The target, a bacterial cytokinin riboside 5'-monophosphate phosphoribohydrolase: MKKIVVFAGNDCLFEREKYYYSLALTTGRLLAENGFTVVSGGGPGLMNEVMRGAYQAGGKTIAVCLEVAGRKHTEFATEKYFYQSLPQRQGKLLSYADAFLSLPGGIGTLYEIAAVLALKRKKEINKDLPLILLSDYFQKFQNLLGFMREEGFINNDLLNYYQIALNSQKAVDLLKKYFSSI

The starting minibinder, of 65 residues: MTKEELEKMSDKELDDLYISRAMTFEYKLERYKAGESLYKSGSFIAAYSQLLLDIKEVKADRAKQ

Here is the predicted structure of the unmutated complex.
Amino acid sequence: MKKIVVFAGNDCLFEREKYYYSLALTTGRLLAENGFTVVSGGGPGLMNEVMRGAYQAGGKTIAVCLEVAGRKHTEFATEKYFYQSLPQRQGKLLSYADAFLSLPGGIGTLYEIAAVLALKRKKEINKDLPLILLSDYFQKFQNLLGFMREEGFINNDLLNYYQIALNSQKAVDLLKKYFSSI
Amino acid sequence: MTKEELEKMSDKELDDLYISRAMTFEYKLERYKAGESLYKSGSFIAAYSQLLLDIKEVKADRAKQ
Repeated sequence: MKKIVVFAGNDCLFEREKYYYSLALTTGRLLAENGFTVVSGGGPGLMNEVMRGAYQAGGKTIAVCLEVAGRKHTEFATEKYFYQSLPQRQGKLLSYADAFLSLPGGIGTLYEIAAVLALKRKKEINKDLPLILLSDYFQKFQNLLGFMREEGFINNDLLNYYQIALNSQKAVDLLKKYFSSI
Repeated sequence: MTKEELEKMSDKELDDLYISRAMTFEYKLERYKAGESLYKSGSFIAAYSQLLLDIKEVKADRAKQ
């Protein structure tokens, strides 16, 4: 069963929760309904909603958690794993991936996206492994990468290491297309 | 989320929603207490409190039927 590592924000602006939480919940449901295992860091907010969506659809869900005193982890995991250090936990999280999908989020989400891009650039992972950035939220991120290219900090190849999907169904369709072609 | 929308959900769906929103509420409250700028207004407190209460009320009303 193919494992999709999902990055997502821990929270968002309260007035935007209807959009972002619905997006996350729907994405989790569609991934599970299409036979994918959802893997996440087990945090709150959008991250928890994607896990809940997959869990409620009867899917396998894996939480790769950082052990922090007093910190709660998702209750929507069929399997949980705990790590004591952030570098170890992040390495294990990424190692699960047959593909990556990012929901909107903050700097921690950007860090995880940047890590995947860097690993592809260094040929530490297959550059053709999907990295799907879900929502028009990521148009500004793409603009920033475009500017980095204009200033010579990255090459054109890096701009091909991800795809933007505007909705959950499209994101899942891209994953299905990839896995049916290999 | 309206009470009418909650009344359409199964008991299991309501339990899972409660768990999810309670986790988010605790996360937001920690940030509010810490004075983080996104949470300083406390605007979420009334809405989350009401949502969690509404879920319990829908389940309690079903138990009476």

The site ran from the target's acidic N10–E17 segment, across its G42–G45 loop, to a patch around Q56 and F76. The binder's second helix spanned these regions, while a loop and the third helix met the acidic segment. All structures and binding outcomes described here came from computation rather than experiment.

## Mutant 1: L17→W and K28→N

In the binder's second helix, L17 grazed target R52, and K28 formed salt bridges with target D11 and E17. Together, the substitutions hurt predicted binding severely. W17 lay against R52, while N28 offered only a hydrogen bond to D11. Lost charge pairing probably contributed, and the starting design remained the parent sequence.

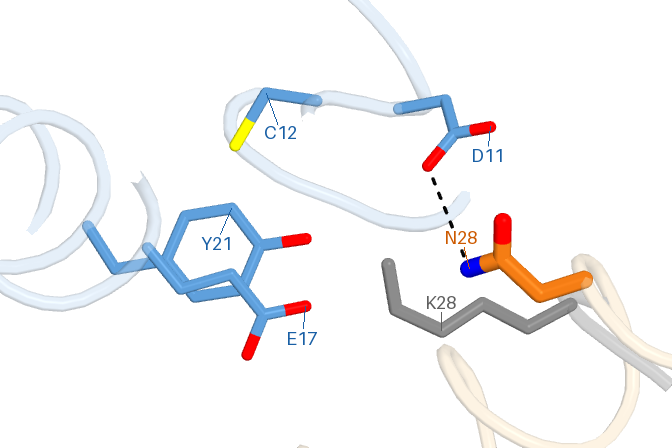
K28→N near target D11, C12, E17 and Y21, with the old side chain gray, the new one orange and target residues blue. The close-ups each come from a single predicted structure, whose polar contacts are dashed; the text counts only contacts that most of the models share.

## Mutant 2: S20→W

Binder S20, in the same helix, hydrogen-bonded to target E49 and touched target F76. Relative to the parent sequence, tryptophan made the modelled interaction far weaker. No reliable bound arrangement emerged, suggesting that the bulky indole did not fit.

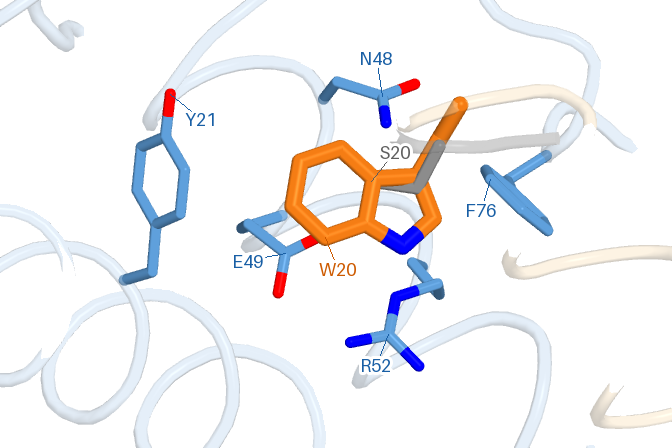
S20→W among target N48, E49, R52 and F76.

## Mutant 3: E26→I and A47→Q

Binder E26 formed a salt bridge with target K72, and A47, in the third helix, touched target F14. For this mutant, predicted binding deteriorated sharply. I26 made no lasting contact, while Q47 still met F14. The lost ion pair or a polar amide against the ring could have been responsible.

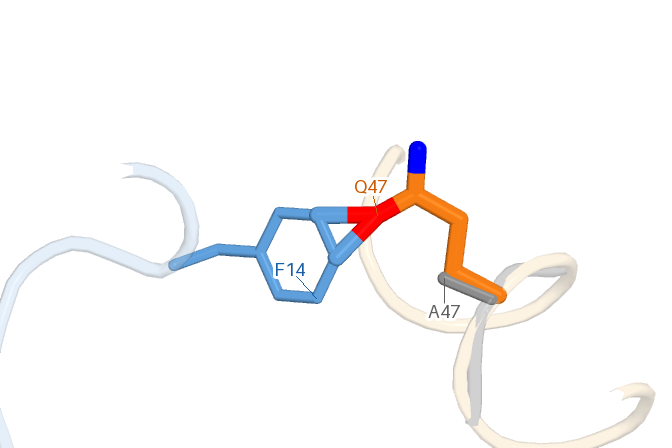
A47→Q beside target F14.

## Mutant 4: L38→I

L38, in the binder's loop, only brushed target L13. The substitution essentially left predicted binding as it was. I38 settled against L13, apparently to little benefit, and was not retained.

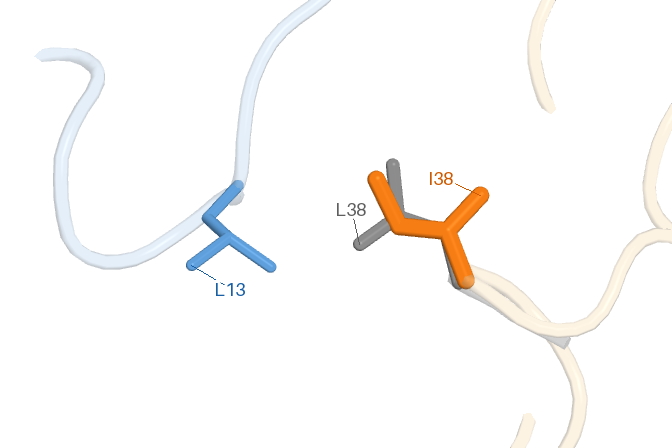
L38→I beside target L13.

## Mutant 5: E13→Q

E13, in the binder's second helix, had no persistent target contact. Upon substitution, the complex was predicted to form about as readily. Q13 was equally detached, so the charge probably mattered little. The parent sequence stood.

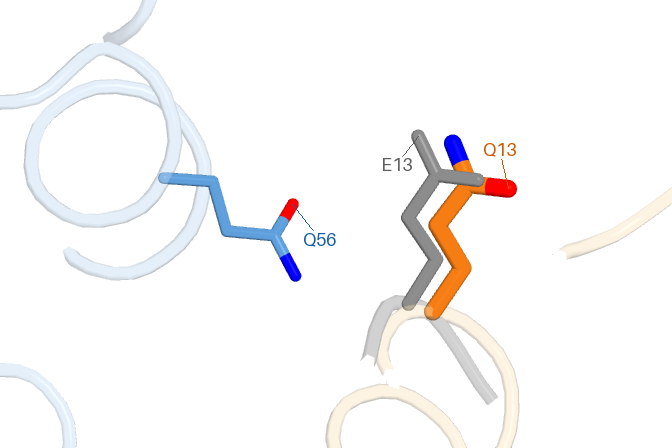
E13→Q shown with target Q56.

## Mutant 6: D16→E and Y48→F

Binder D16 hydrogen-bonded to target Q56 and touched target F76; Y48, in the third helix, lay against target F14 and E17, hydrogen-bonding to the latter. The pair hurt predicted binding. E16 preserved the aspartate's contacts, whereas F48 kept the packing without the hydrogen bond, making the missing hydroxyl the likelier cause.

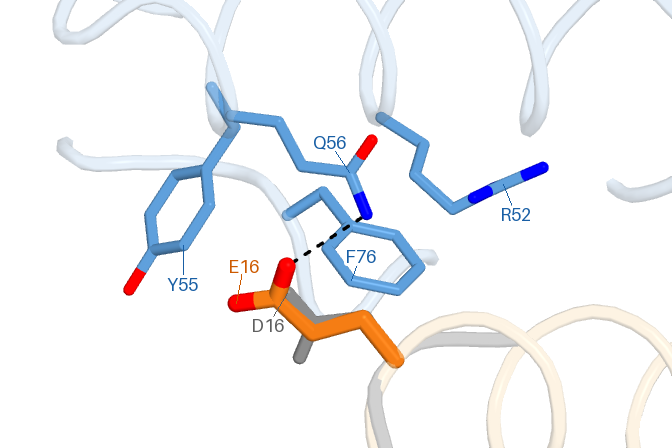
D16→E near target R52, Y55, Q56 and F76.

## Mutant 7: M23→K and A47→V

Binder M23, midway along the second helix, nestled among target G43, P44, N48, H73 and T74; A47 touched target F14. Compared with the parent sequence, the computed interaction was much weaker. The binder could not be placed reliably. Burying a charge at position 23 was a plausible cause, although valine's effect was not separated.

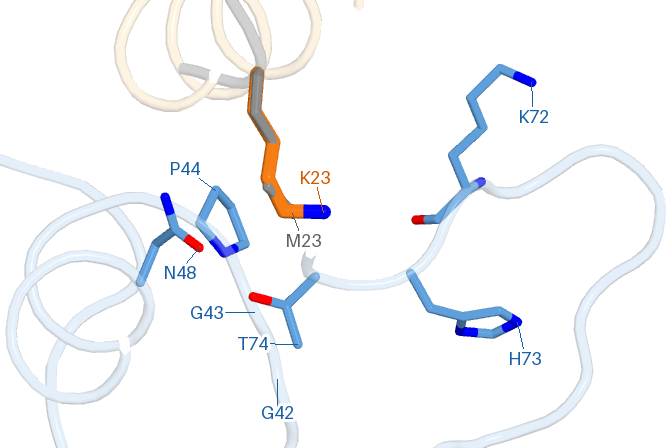
M23→K among target G43, P44, N48, H73 and T74.

## Mutant 8: M23→E and Y48→F

Binder M23 occupied that same pocket, and Y48 hydrogen-bonded to target E17. For this mutant, predicted binding deteriorated greatly, and no convincing complex emerged. The pocket seemed to suit negative charge no better than positive, though Y48→F may have shared the blame.

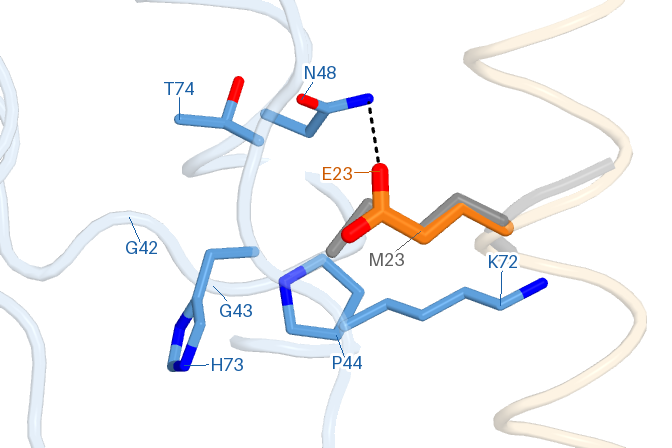
M23→E among target G43, P44, N48, H73 and T74.

## Mutant 9: S20→A and S43→K

Binder S20 contacted target E49 and F76, while the loop residue S43 had no steady partner. The net effect was to boost predicted binding, and this mutant became the parent sequence. A20 gave up the hydrogen bond but still touched F76; K43 just reached target F14 and E15. Alanine's helix preference or lysine's attraction to the acidic segment might have explained the gain.

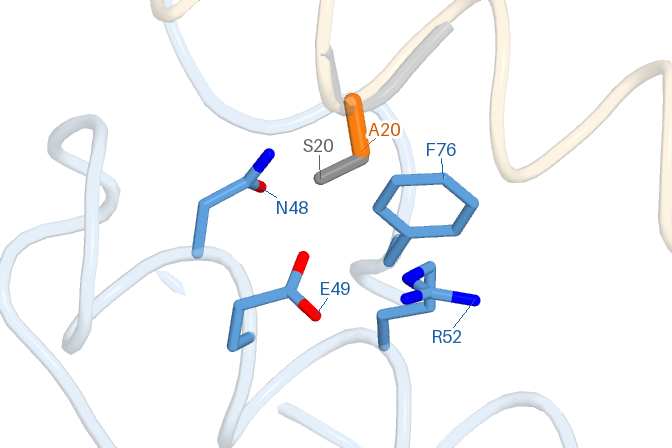
S20→A among target N48, E49, R52 and F76.

## Mutant 10: K28→N

Binder K28 paired with target D11 and E17. Upon its substitution alone, the complex was predicted to form less readily. N28 scarcely reached D11, and new hydrogen bonds from binder Y39 to the target backbone apparently could not replace the salt bridges.

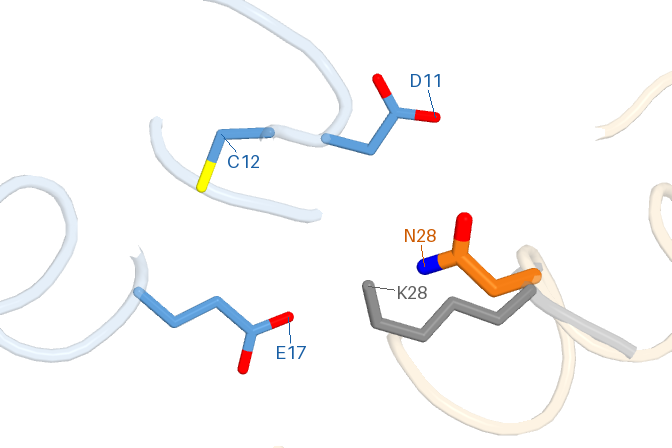
K28→N near target D11, C12 and E17.

## Mutant 11: Y39→N

Y39, in the binder's loop, rested on target D11 and hydrogen-bonded to it. For this mutant, predicted binding persisted roughly unchanged. Binder N39 and K28 hydrogen-bonded to the target backbone at F14 and C12, respectively, perhaps in compensation. The parent sequence kept its tyrosine.

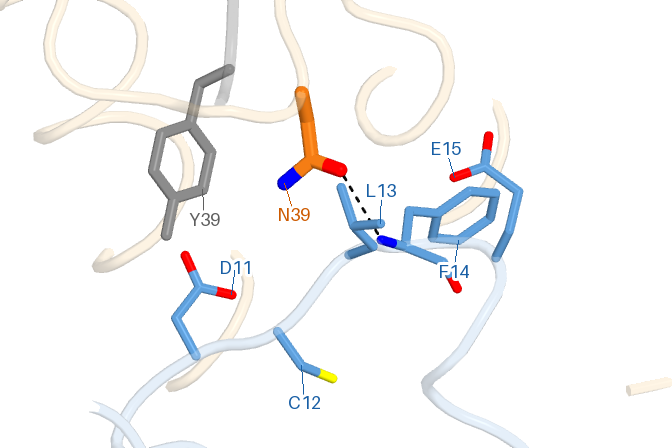
Y39→N beside target D11, C12, L13, F14 and E15.

## Mutant 12: A20→L and K43→E

Binder A20 touched target F76, and K43 skimmed target F14 and E15. What the substitutions did was greatly reduce predicted binding. L20 contacted target N48, E49, R52 and F76, but binder I19 lost its hold on F76, and E43 sat near the like-charged E15. Both crowding and repulsion were plausible.

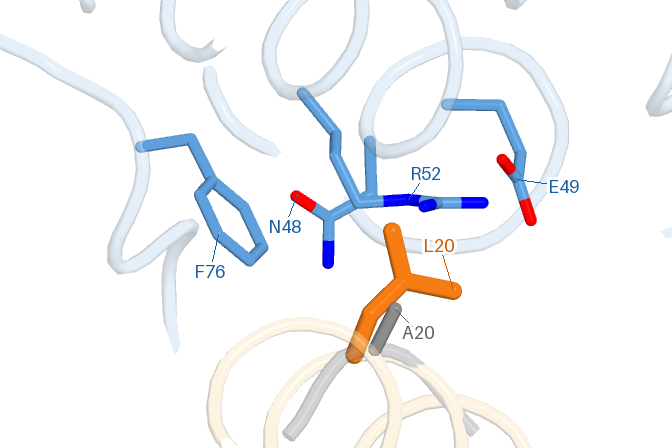
A20→L among target N48, E49, R52 and F76.

## Mutant 13: T24→Q

T24, in the binder's second helix, made only glancing contact with target Y21 and G45. Upon substitution, the complex was predicted to form more readily, and Q24 joined the parent sequence. It hydrogen-bonded to target D11 and to the backbone of target N10 and G45. Its longer side chain, both donor and acceptor, probably reached groups that threonine could not.

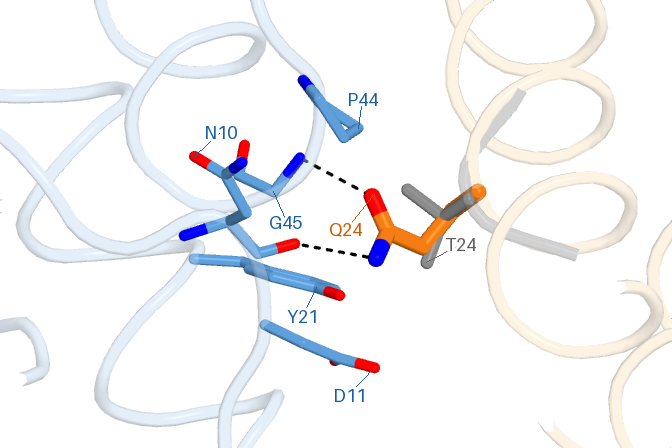
T24→Q among target N10, D11, Y21, P44 and G45.

## Mutant 14: D16→N and Y48→H

Binder D16 engaged target Q56 and F76, and Y48 engaged target F14 and E17. The substitutions hurt modelled binding. N16 retained the aspartate's contacts, but H48 hardly reached E17, and both it and binder F44 lost touch with F14. The damage therefore probably lay in the third helix.

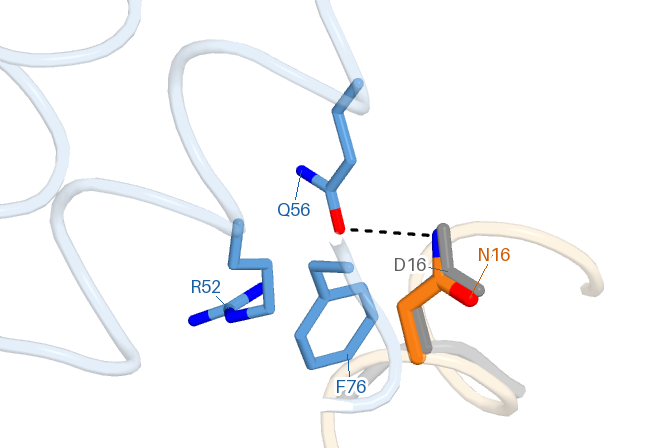
D16→N near target R52, Q56 and F76.

## Mutant 15: D16→S and R21→M

Binder D16 hydrogen-bonded to target Q56; R21 lay on target Y21 and paired with target E49, near the target's like-charged R52. Relative to the parent sequence, the predicted interaction was weaker. S16 kept the aspartate's partners and added a hydrogen bond to R52, while M21 retained only Y21. Losing the salt bridge probably outweighed any relief from repulsion.

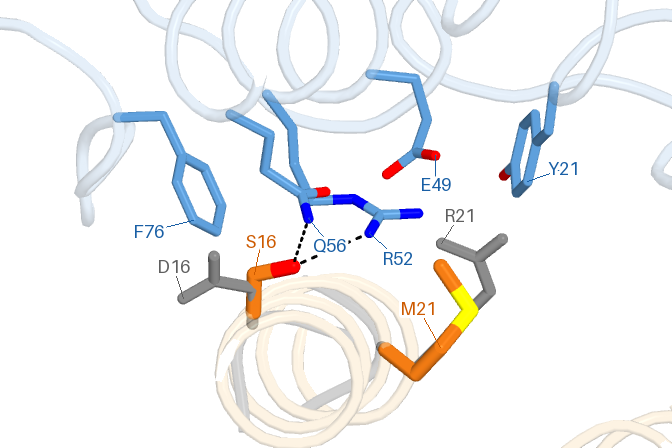
D16→S and R21→M with target Y21, E49, R52, Q56 and F76.

## Mutant 16: Q24→I and F44→L

Binder Q24 hydrogen-bonded to target N10, D11 and G45, and F44 leaned on target F14. For this mutant, computed binding deteriorated steeply. I24 touched target P44 and G45, L44 still met F14, and binder K43 lost a salt bridge it had by then formed with target E15. The absence of glutamine's hydrogen bonds likely contributed.

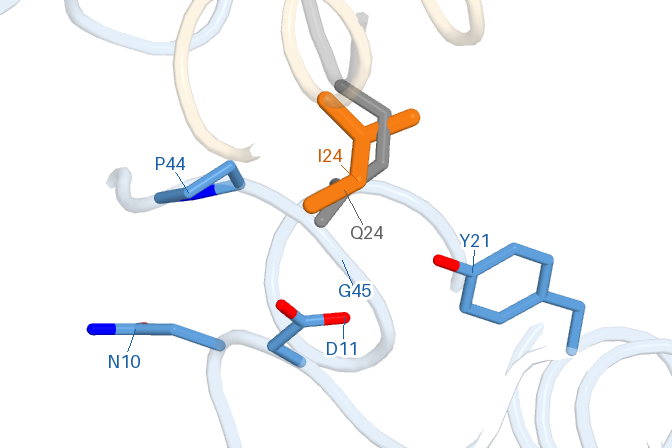
Q24→I among target N10, D11, Y21, P44 and G45.

## Mutant 17: A20→K and M23→L

Binder A20 touched target F76, and M23 lay against target P44, H73 and T74. The effect was to reduce predicted binding drastically, leaving no dependable model of the complex. Lysine may have been too large, or branched leucine a poor match for the methionine pocket.

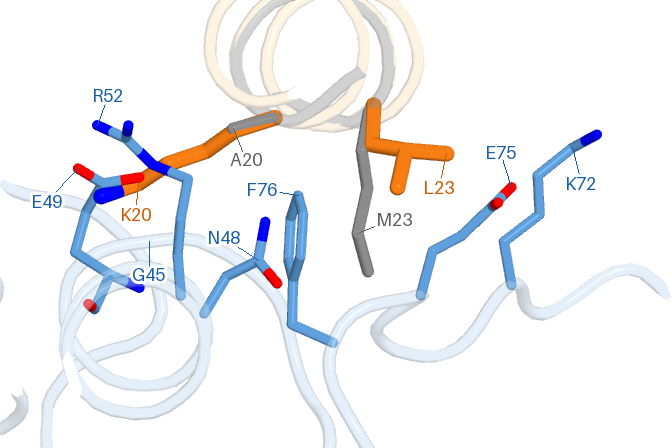
A20→K and M23→L, overlaid on the parent sequence's pose, near target N48, E49, R52, K72 and F76.

## Mutant 18: D16→Y and Y27→L

In the binder's second helix, D16 met target Q56 and F76, and Y27 covered target N10, D11 and P44. Upon substitution, the complex was expected to form about as readily. Y16 traded its hydrogen bond for added packing against target R52 and Y55. L27 lost N10, but binder R31 gained bonds to N10 and D11. Gains and losses may have cancelled, and neither substitution was retained.

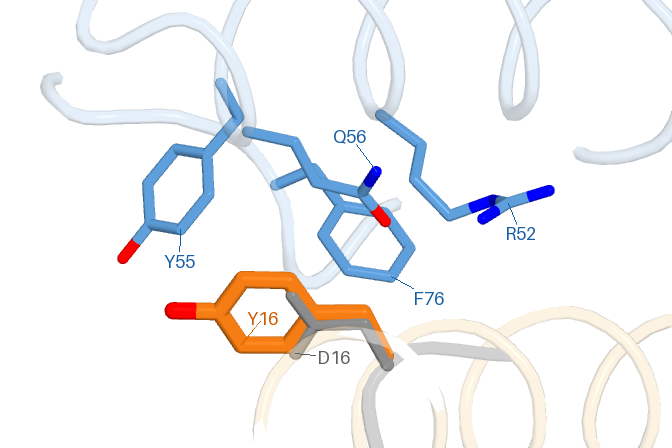
D16→Y near target R52, Y55, Q56 and F76.

## The resulting design

The best design carried S20→A, T24→Q and S43→K, and was predicted to bind far better than the starting design, with a confidently modelled interface.

Its sequence: MTKEELEKMSDKELDDLYIARAMQFEYKLERYKAGESLYKSGKFIAAYSQLLLDIKEVKADRAKQ

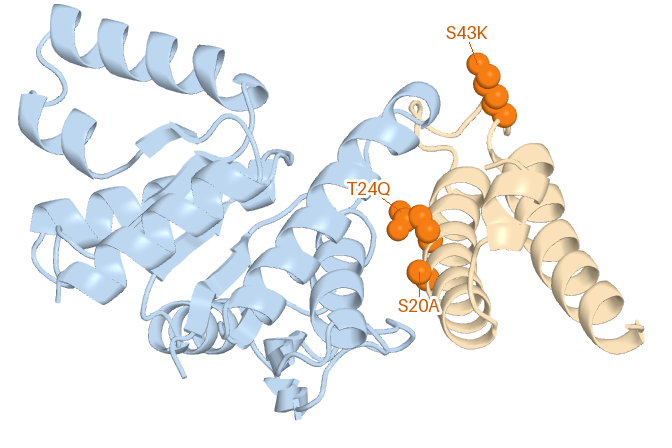
The whole final complex, with the target pale blue, the binder pale orange and the substituted side chains A20, Q24 and K43 as orange spheres.

## What the predictions favored

At the center, the predictions favored methionine at binder position 23, against target P44, H73 and T74, and glutamine at 24, hydrogen-bonded to the target's loops. Position 20 suited a small residue beside target F76. Positive side chains matched the target's acids: binder R21 with E49, K28 with D11 and E17, and K43 with E15. Binder F44, A47 and Y48 gathered around target F14, with the tyrosine also bonding to target E17. Binder positions 13, 38 and 39 tolerated the substitutions tried, as did 16 and 27 when changed together.

The predictions disfavored bulk at binder position 20, charge at 23, a nonpolar residue at 24, an acid at 43, and loss of the charges at 21, 26 and 28 or the tyrosine at 48. Single substitutions supported the preferences at 20, 24 and 28; the others were inferred from paired changes.